# Fitting a minibinder to transcription elongation factor 1 homolog

How do you hold a protein that offers a loop rich in lysine and proline on one side, and an acidic helix studded with hydrophobic side chains on the other? That was the problem that transcription elongation factor 1 homolog posed for a 90-residue, three-helix minibinder.

Here was the target: MGKRKSSKPPPKKVAPKVATAFTCPFCNHENAVVAKMDQLTGKGMVECTICGQRYTTIISHLSEPIDVYSDWIDACDKINRGDGR

And here was the starting binder: PSRAEIRAMLRELDEMLEELLRYAREISLDEVREYALYLMLNIAQAMYIAPEPDYRKMRRIHRLKKRAMRATSRDELIRIIREARRVVNQ

Backbone model:
Amino acid sequence: MGKRKSSKPPPKKVAPKVATAFTCPFCNHENAVVAKMDQLTGKGMVECTICGQRYTTIISHLSEPIDVYSDWIDACDKINRGDGR
Amino acid sequence: PSRAEIRAMLRELDEMLEELLRYAREISLDEVREYALYLMLNIAQAMYIAPEPDYRKMRRIHRLKKRAMRATSRDELIRIIREARRVVNQ
């Protein structure tokens, strides 16, 4: 009888509080950016409820709000570097 | 959370990535992927809620998650997990 080499999967911690409201990279208001995930169209959007800046990207069924926000931050970073996009 | 709390969270998550690597070849591809995605989500969350969010590292973790979703082999997932550990430890 061999020893078990794997333990059980780590017990799932209490589900992490995944951020669903974010800081706007334009106006810096905290908890101002909300994500909307439309799995039917495959589109995710983040929008600042204070200054109105928004960004839309393509999502999959595995996408989470922080992923759409991260896409937005990537896009903002490209503009700041002057990549001409 | 304080910077010290974030470092402790990231250290714990890195240790869980190391543990996953130890048994990655003894569980199914789907189990490795599921654990990797779970851990990388928590890593990105920790980097975001930090007093000074590390957007560069968040973006790197984001790209690694996308690769993990598409990965077709255990070896590819193992490489992705190792890259995630490097991001955490830089």

Every structure I describe was computed, and every verdict on binding came from assessing those modelled interfaces, without any measurement. At each step a script edited the working design, meaning the best binder so far.

## The basic loop and the acidic helix

Step 1 paired p.Ile27Met with p.Glu52Pro, in binder loops where neither original residue steadily touched the target. The predicted effect was positive, and both edits were kept. Met27 settled against target Pro9, while Pro52 made no lasting contact. This step alone could not apportion the credit.

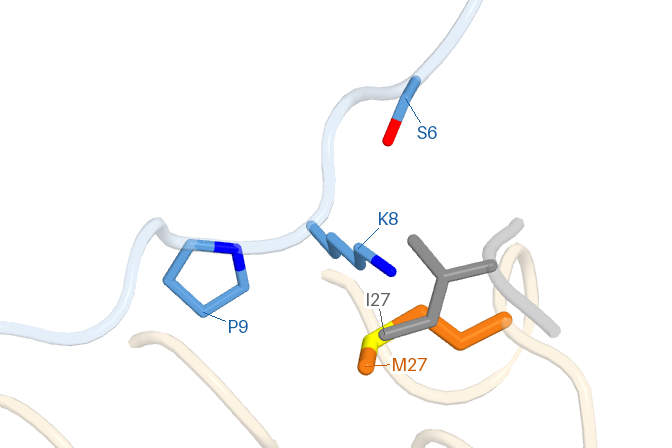
The p.Ile27Met site beside target Ser6, Lys8 and Pro9, with the old side chain gray, the new one orange and target residues blue. Only one of the repeated predictions is pictured each time, with dashes for its possible hydrogen bonds; a bond that most other predictions lack is treated as absent in the text.

Step 2, p.Met27Ile, reverted the methionine lying on target Pro9. This was predicted to be tolerated, with no real change, so Met27 stayed. Isoleucine only grazed target Arg4 and Ser7. I would infer that Pro52 mattered more in the earlier gain, perhaps by stiffening its loop.

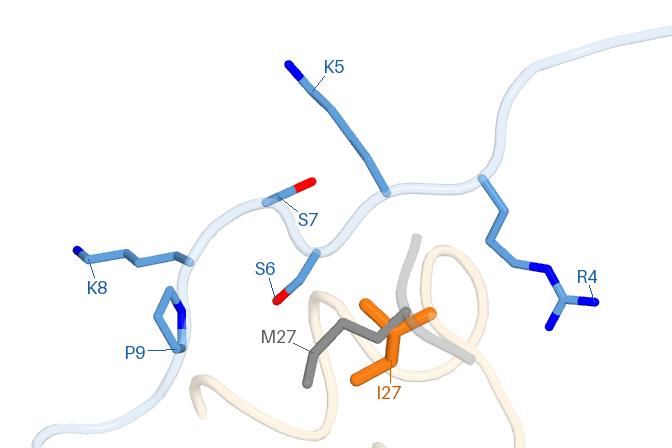
The p.Met27Ile site with target Arg4 through Pro9.

Step 3 made p.Lys65Arg in helix 3, where the lysine formed a salt bridge with target Asp67. The variant was predicted to bind far better and became the working design. Arginine kept the bridge and added a hydrogen bond to the backbone of target Leu62. Its broad guanidinium group probably served both partners more easily than lysine's amine could.

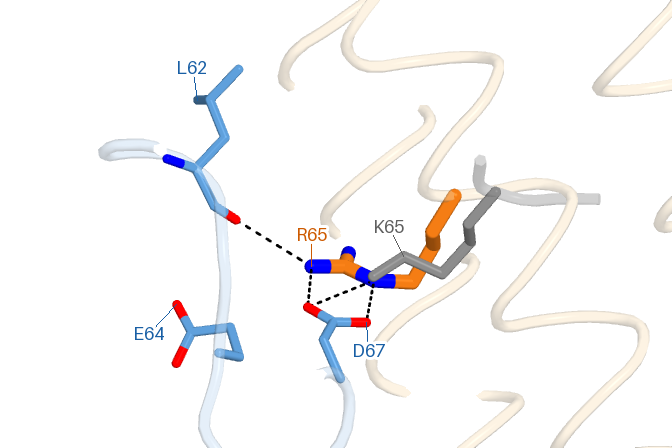
The p.Lys65Arg site with target Leu62, Glu64 and Asp67.

## Around the target's aromatic patch

Step 4 combined p.Glu26Ser in helix 1 with p.Tyr48Glu in helix 2. Binder Glu26 had rested against target Lys5; Tyr48 had covered target Ala19, Phe22 and Tyr69 and hydrogen-bonded to the Thr23 backbone. The pair was expected to hurt and was dropped. Ser26 merely brushed the basic loop, and Glu48 retained only target Phe22, so the thinner contacts may explain the loss.

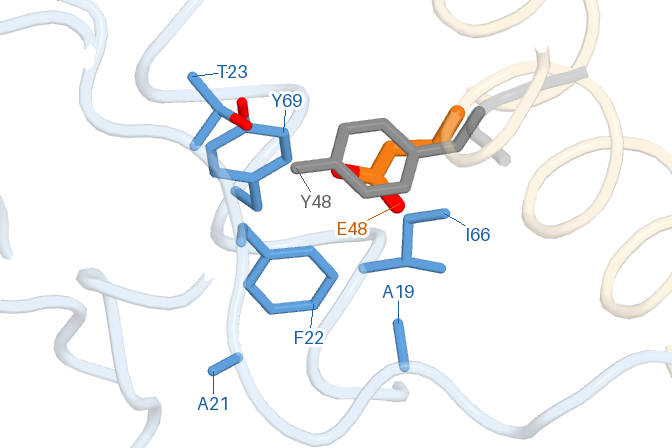
The p.Tyr48Glu site with target Ala19, Phe22, Thr23 and Tyr69.

Step 5 replaced that same tyrosine, p.Tyr48Glu, alongside p.Leu41Lys, at a helix 2 leucine touching target Glu64. This combination was predicted to be advantageous and was carried forward. Lys41 stayed against Glu64, now with a complementary charge. Glu48 reached target Phe22 and Tyr69 and kept the Thr23 backbone bond, while binder Tyr55 joined in at target Tyr69. How well glutamate fitted apparently depended on its company.

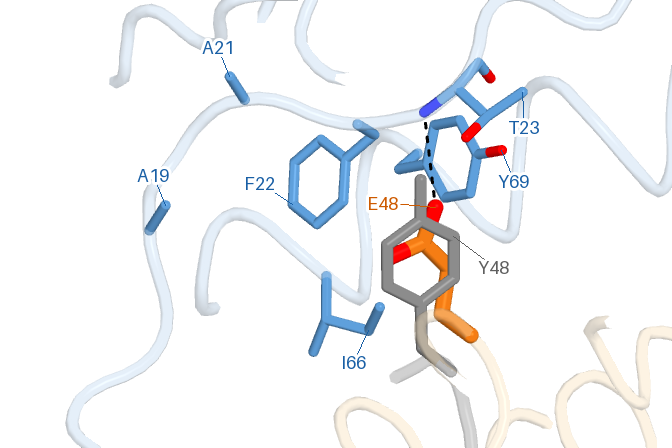
The p.Tyr48Glu site with target Phe22, Thr23, Ile66 and Tyr69.

Step 6 brought p.Glu31Ile and p.Asn42Leu to helix 2, and p.Met58Val to helix 3. Glu31 had no regular partner, Asn42 skimmed target Val14, and Met58 lay across target Tyr69, Ser70 and Ile73. The predicted effect was strongly negative, and the edits were discarded. Ile31 found no partner, Leu42 just reached target Pro16, and Val58 only grazed Ser70. Short, branched valine plausibly left a gap, though it was never tried alone.

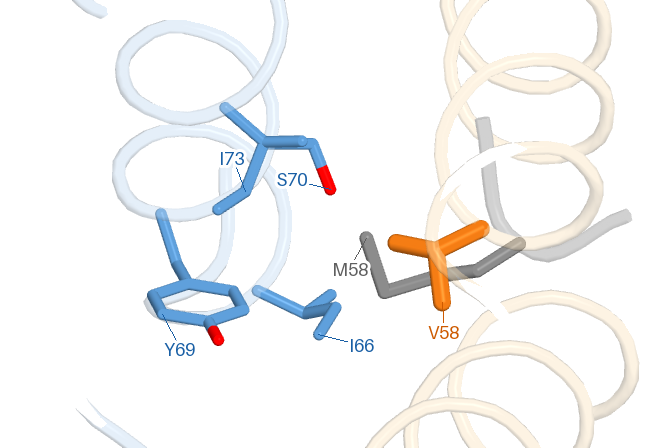
The p.Met58Val site with target Tyr69, Ser70 and Ile73.

## The flanks of the interface

Step 7 tried p.Glu26Ser alone, at a glutamate now only brushing target Ser7. It was expected to neither help nor hurt, and the working design stood. Serine made no persistent contact, suggesting that this position contributed little here.

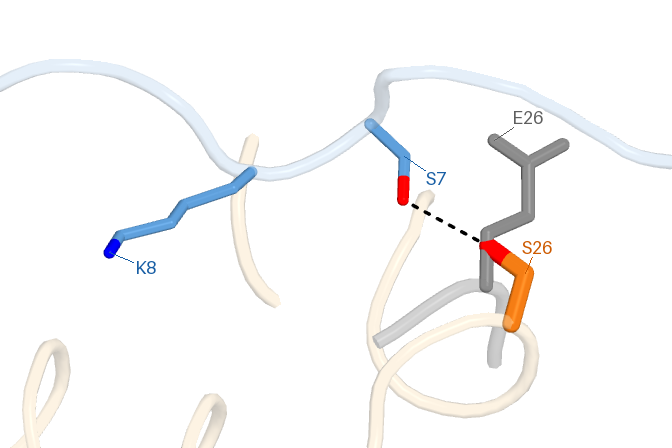
The p.Glu26Ser site with target Ser7 and Lys8.

Step 8 joined p.Glu34Met in helix 2 with p.Tyr55Leu and p.Arg65Gln in helix 3. Glu34 lacked a steady partner, Tyr55 leaned on target Tyr69, and Arg65 bridged to target Asp67. The set was predicted to be severely damaging and was rejected. The binder could not be placed reliably, so I cannot describe new contacts. Removing a charge pair and an aromatic contact together was one possible cause.

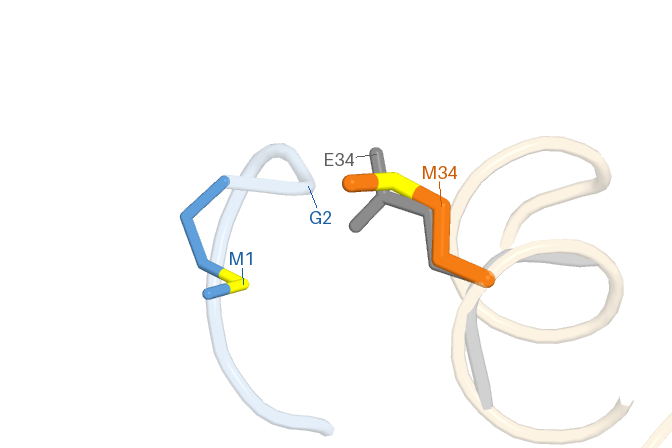
The p.Glu34Met site near target Met1 and Gly2, with the variant laid onto the earlier design's pose.

Step 9 comprised p.Glu34Tyr, p.Tyr55Ser and p.Arg59Lys. Besides the unengaged Glu34 and the Tyr55 ring, this replaced a helix 3 arginine that lay along target Ile73 and bridged to Asp74 and Asp77. The variant was predicted to bind worse and was set aside. Neither Tyr34 nor Ser55 held the target, and Lys59 kept only the Asp77 bridge. The lost ring and lysine's narrower charged tip could both have contributed.

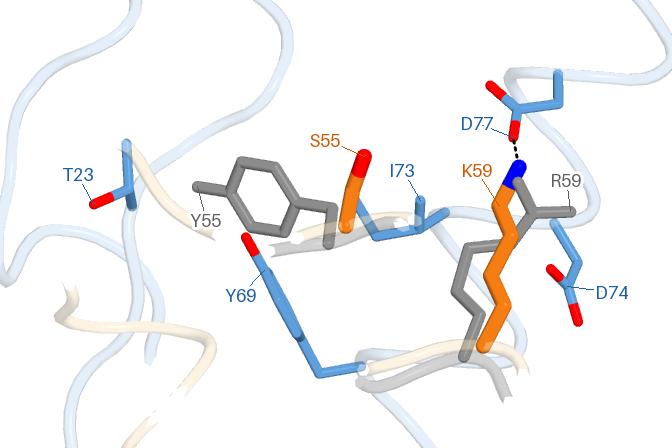
The p.Arg59Lys and p.Tyr55Ser sites with target Tyr69, Ile73, Asp74 and Asp77.

## The face of helix 2

Step 10 combined p.Glu26Ser, p.Tyr35Arg and p.Ile49Lys. Glu26 skimmed target Ser7, Tyr35 touched target Pro10 and bonded to its backbone, and Ile49 had no stable contact. Together they were expected to help, and all entered the working design. Ser26 stayed free, and Arg35 preserved the backbone bond. Lys49 met target Ala19 and hydrogen-bonded to Asn31 and the Ala21 backbone. A long hydrogen-bond donor seemed to suit that loop, although its share was not isolated.

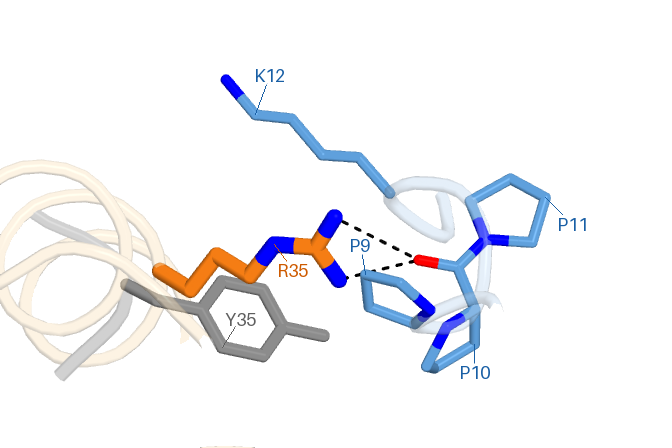
The p.Tyr35Arg site with target Pro9 through Lys12.

Step 11 made p.Tyr38Asp and p.Glu48Leu. Tyr38 had lain against target Ala15, bonding to its backbone; Glu48 had touched target Phe22 and Tyr69, with hydrogen bonds to Thr23 and Tyr69. The predicted effect was neutral, and neither edit was kept. Asp38 made only glancing contacts, while Leu48 nestled among target Phe22, Ile66 and Tyr69. Hydrophobic burial may have offset the lost hydrogen bonds.

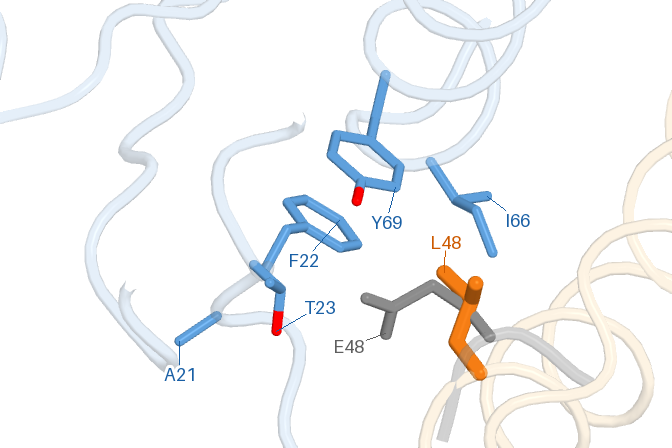
The p.Glu48Leu site with target Phe22, Thr23, Ile66 and Tyr69.

## Along the target's helix and adjoining loops

Step 12 introduced p.Gln45Phe in helix 2 and p.Met69Trp in helix 3, where the old residues touched target Ile66 and Leu62, respectively. This was predicted to be damaging and went no further. Phe45 shifted to target Phe22, and Trp69 touched Leu62 and Asp67. Meanwhile binder Met9 lost target Val18, and binder Lys49 lost target Ala19. Perhaps the bulky rings nudged the partners out of register.

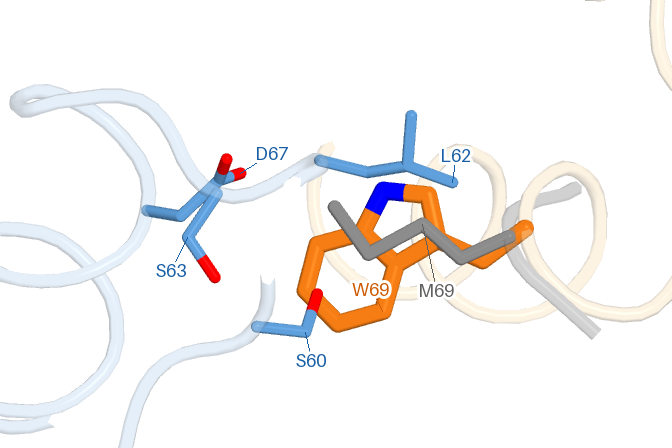
The p.Met69Trp site with target Leu62 and Asp67.

Step 13, p.Arg56Gln, changed a helix 3 residue with no sustained target contact. The variant was predicted to bind about equally well and was not adopted. Glutamine was just as unengaged, so this charge probably mattered little.

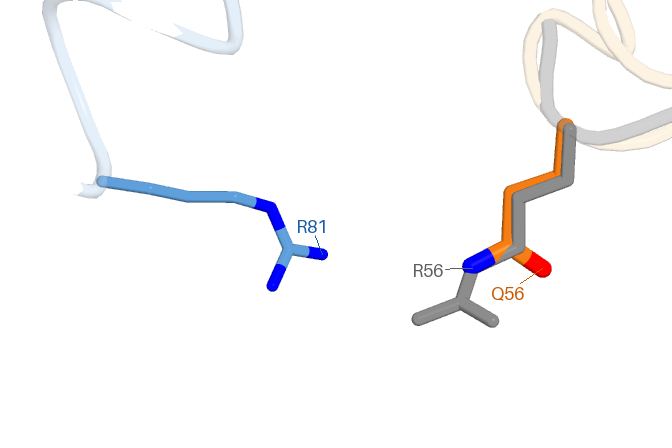
The p.Arg56Gln site with target Arg81.

Step 14 paired p.Lys41Ala with p.Arg60Met. Lys41 by then formed a salt bridge with target Glu64, while Arg60, in helix 3, had no steady partner. The pair was predicted to be tolerated without gain, leaving the working design unchanged. Ala41 scarcely reached the target and Met60 stayed free, but binder Arg65 regained its backbone bond to target Leu62, possibly compensating.

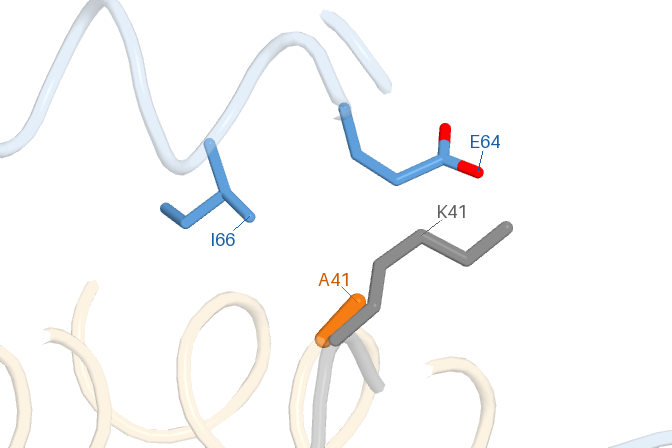
The p.Lys41Ala site with target Glu64 and Ile66.

## Across the binder's three helices

Step 15 brought p.Glu12Tyr, p.Lys49Tyr and p.Met58Lys. Glu12, in helix 1, had touched target Pro16; Lys49 had held target Ala19, Ala21 and Asn31; Met58 had covered target Tyr69, Ser70 and Ile73. The variant was predicted to bind far worse and was discarded. Tyr12 lost contact, Tyr49 kept only the Ala21 backbone bond, and Lys58 hardly reached the target helix. Binder Glu48 also lost target Phe22 and the Thr23 backbone. Like valine, lysine seemed a poor substitute for Met58, though the other edits could share the blame.

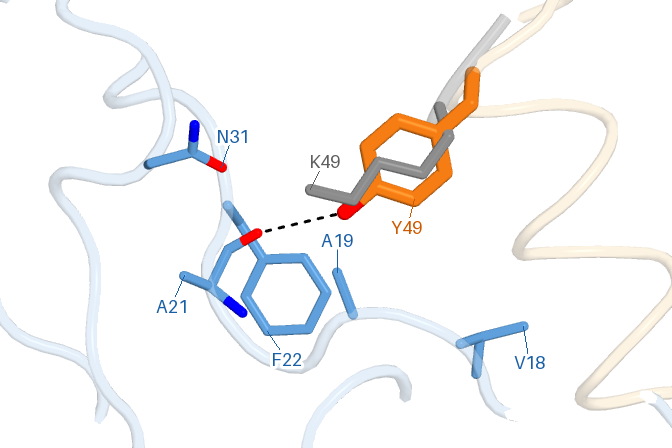
The p.Lys49Tyr site with target Ala19, Ala21 and Asn31.

Step 16 combined p.Met16Asp, p.Glu48Ile and p.Met69Tyr. Met16, in helix 1, had rested on target Lys13, Glu48 had engaged target Phe22, Thr23 and Tyr69, and Met69 had touched target Leu62. These edits were expected to hurt badly and were dropped. Asp16 disengaged, Ile48 touched target Phe22, Ile66 and Tyr69 without hydrogen bonds, and Tyr69 of the binder kept target Leu62 while bonding to Ser60. Since leucine had been tolerated at binder position 48, lost hydrogen bonds alone seemed an insufficient explanation. Isoleucine's branching or either companion edit might have mattered.

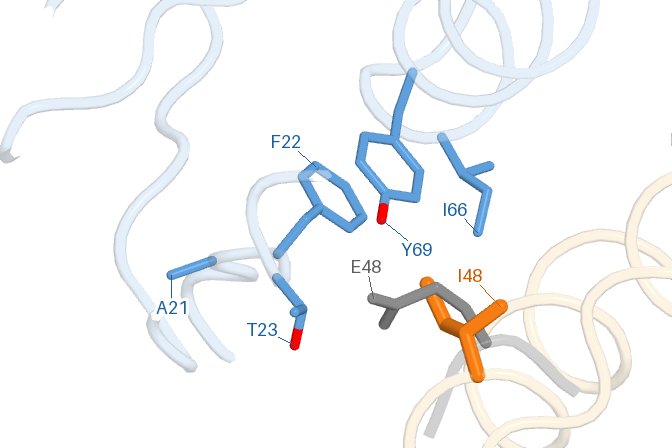
The p.Glu48Ile site with target Phe22, Thr23, Ile66 and Tyr69.

## The whole interface

The overall best was the design from step 10, predicted to bind far better than the start, with a confidently modelled interface. It carried p.Glu26Ser, p.Ile27Met, p.Tyr35Arg, p.Leu41Lys, p.Tyr48Glu, p.Ile49Lys, p.Glu52Pro and p.Lys65Arg.

Here was its sequence: PSRAEIRAMLRELDEMLEELLRYARSMSLDEVRERALYLMKNIAQAMEKAPPPDYRKMRRIHRLRKRAMRATSRDELIRIIREARRVVNQ

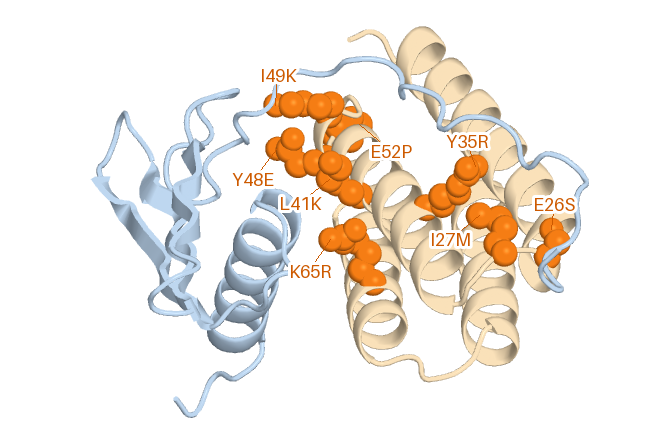
The whole final complex, with the target pale blue, the binder pale orange and side chains differing from the start as orange spheres.

So what did this target want? The predictions favored basic and polar binder side chains along its acidic helix: Arg59 facing Asp74 and Asp77, His62 and Lys66 facing Asp71, and, best supported of all, Arg65 facing Asp67. They also favored the binder's aromatic Tyr55 and flexible, hydrophobic Met58 over target Tyr69 and Ile73, although that evidence came from combined edits.

Toward the target's loops, the favored binder had long hydrogen-bond donors at positions 35 and 49. Position 48 accommodated a hydrogen-bonding glutamate or a leucine, depending on context, while charges at 26, 41, 56 and 60 looked dispensable. The combinations to avoid, by these predictions, were those that shortened or charged binder position 58, removed the ring at 55 along with arginine at 59 or 65, or put bulky aromatics at 45 and 69.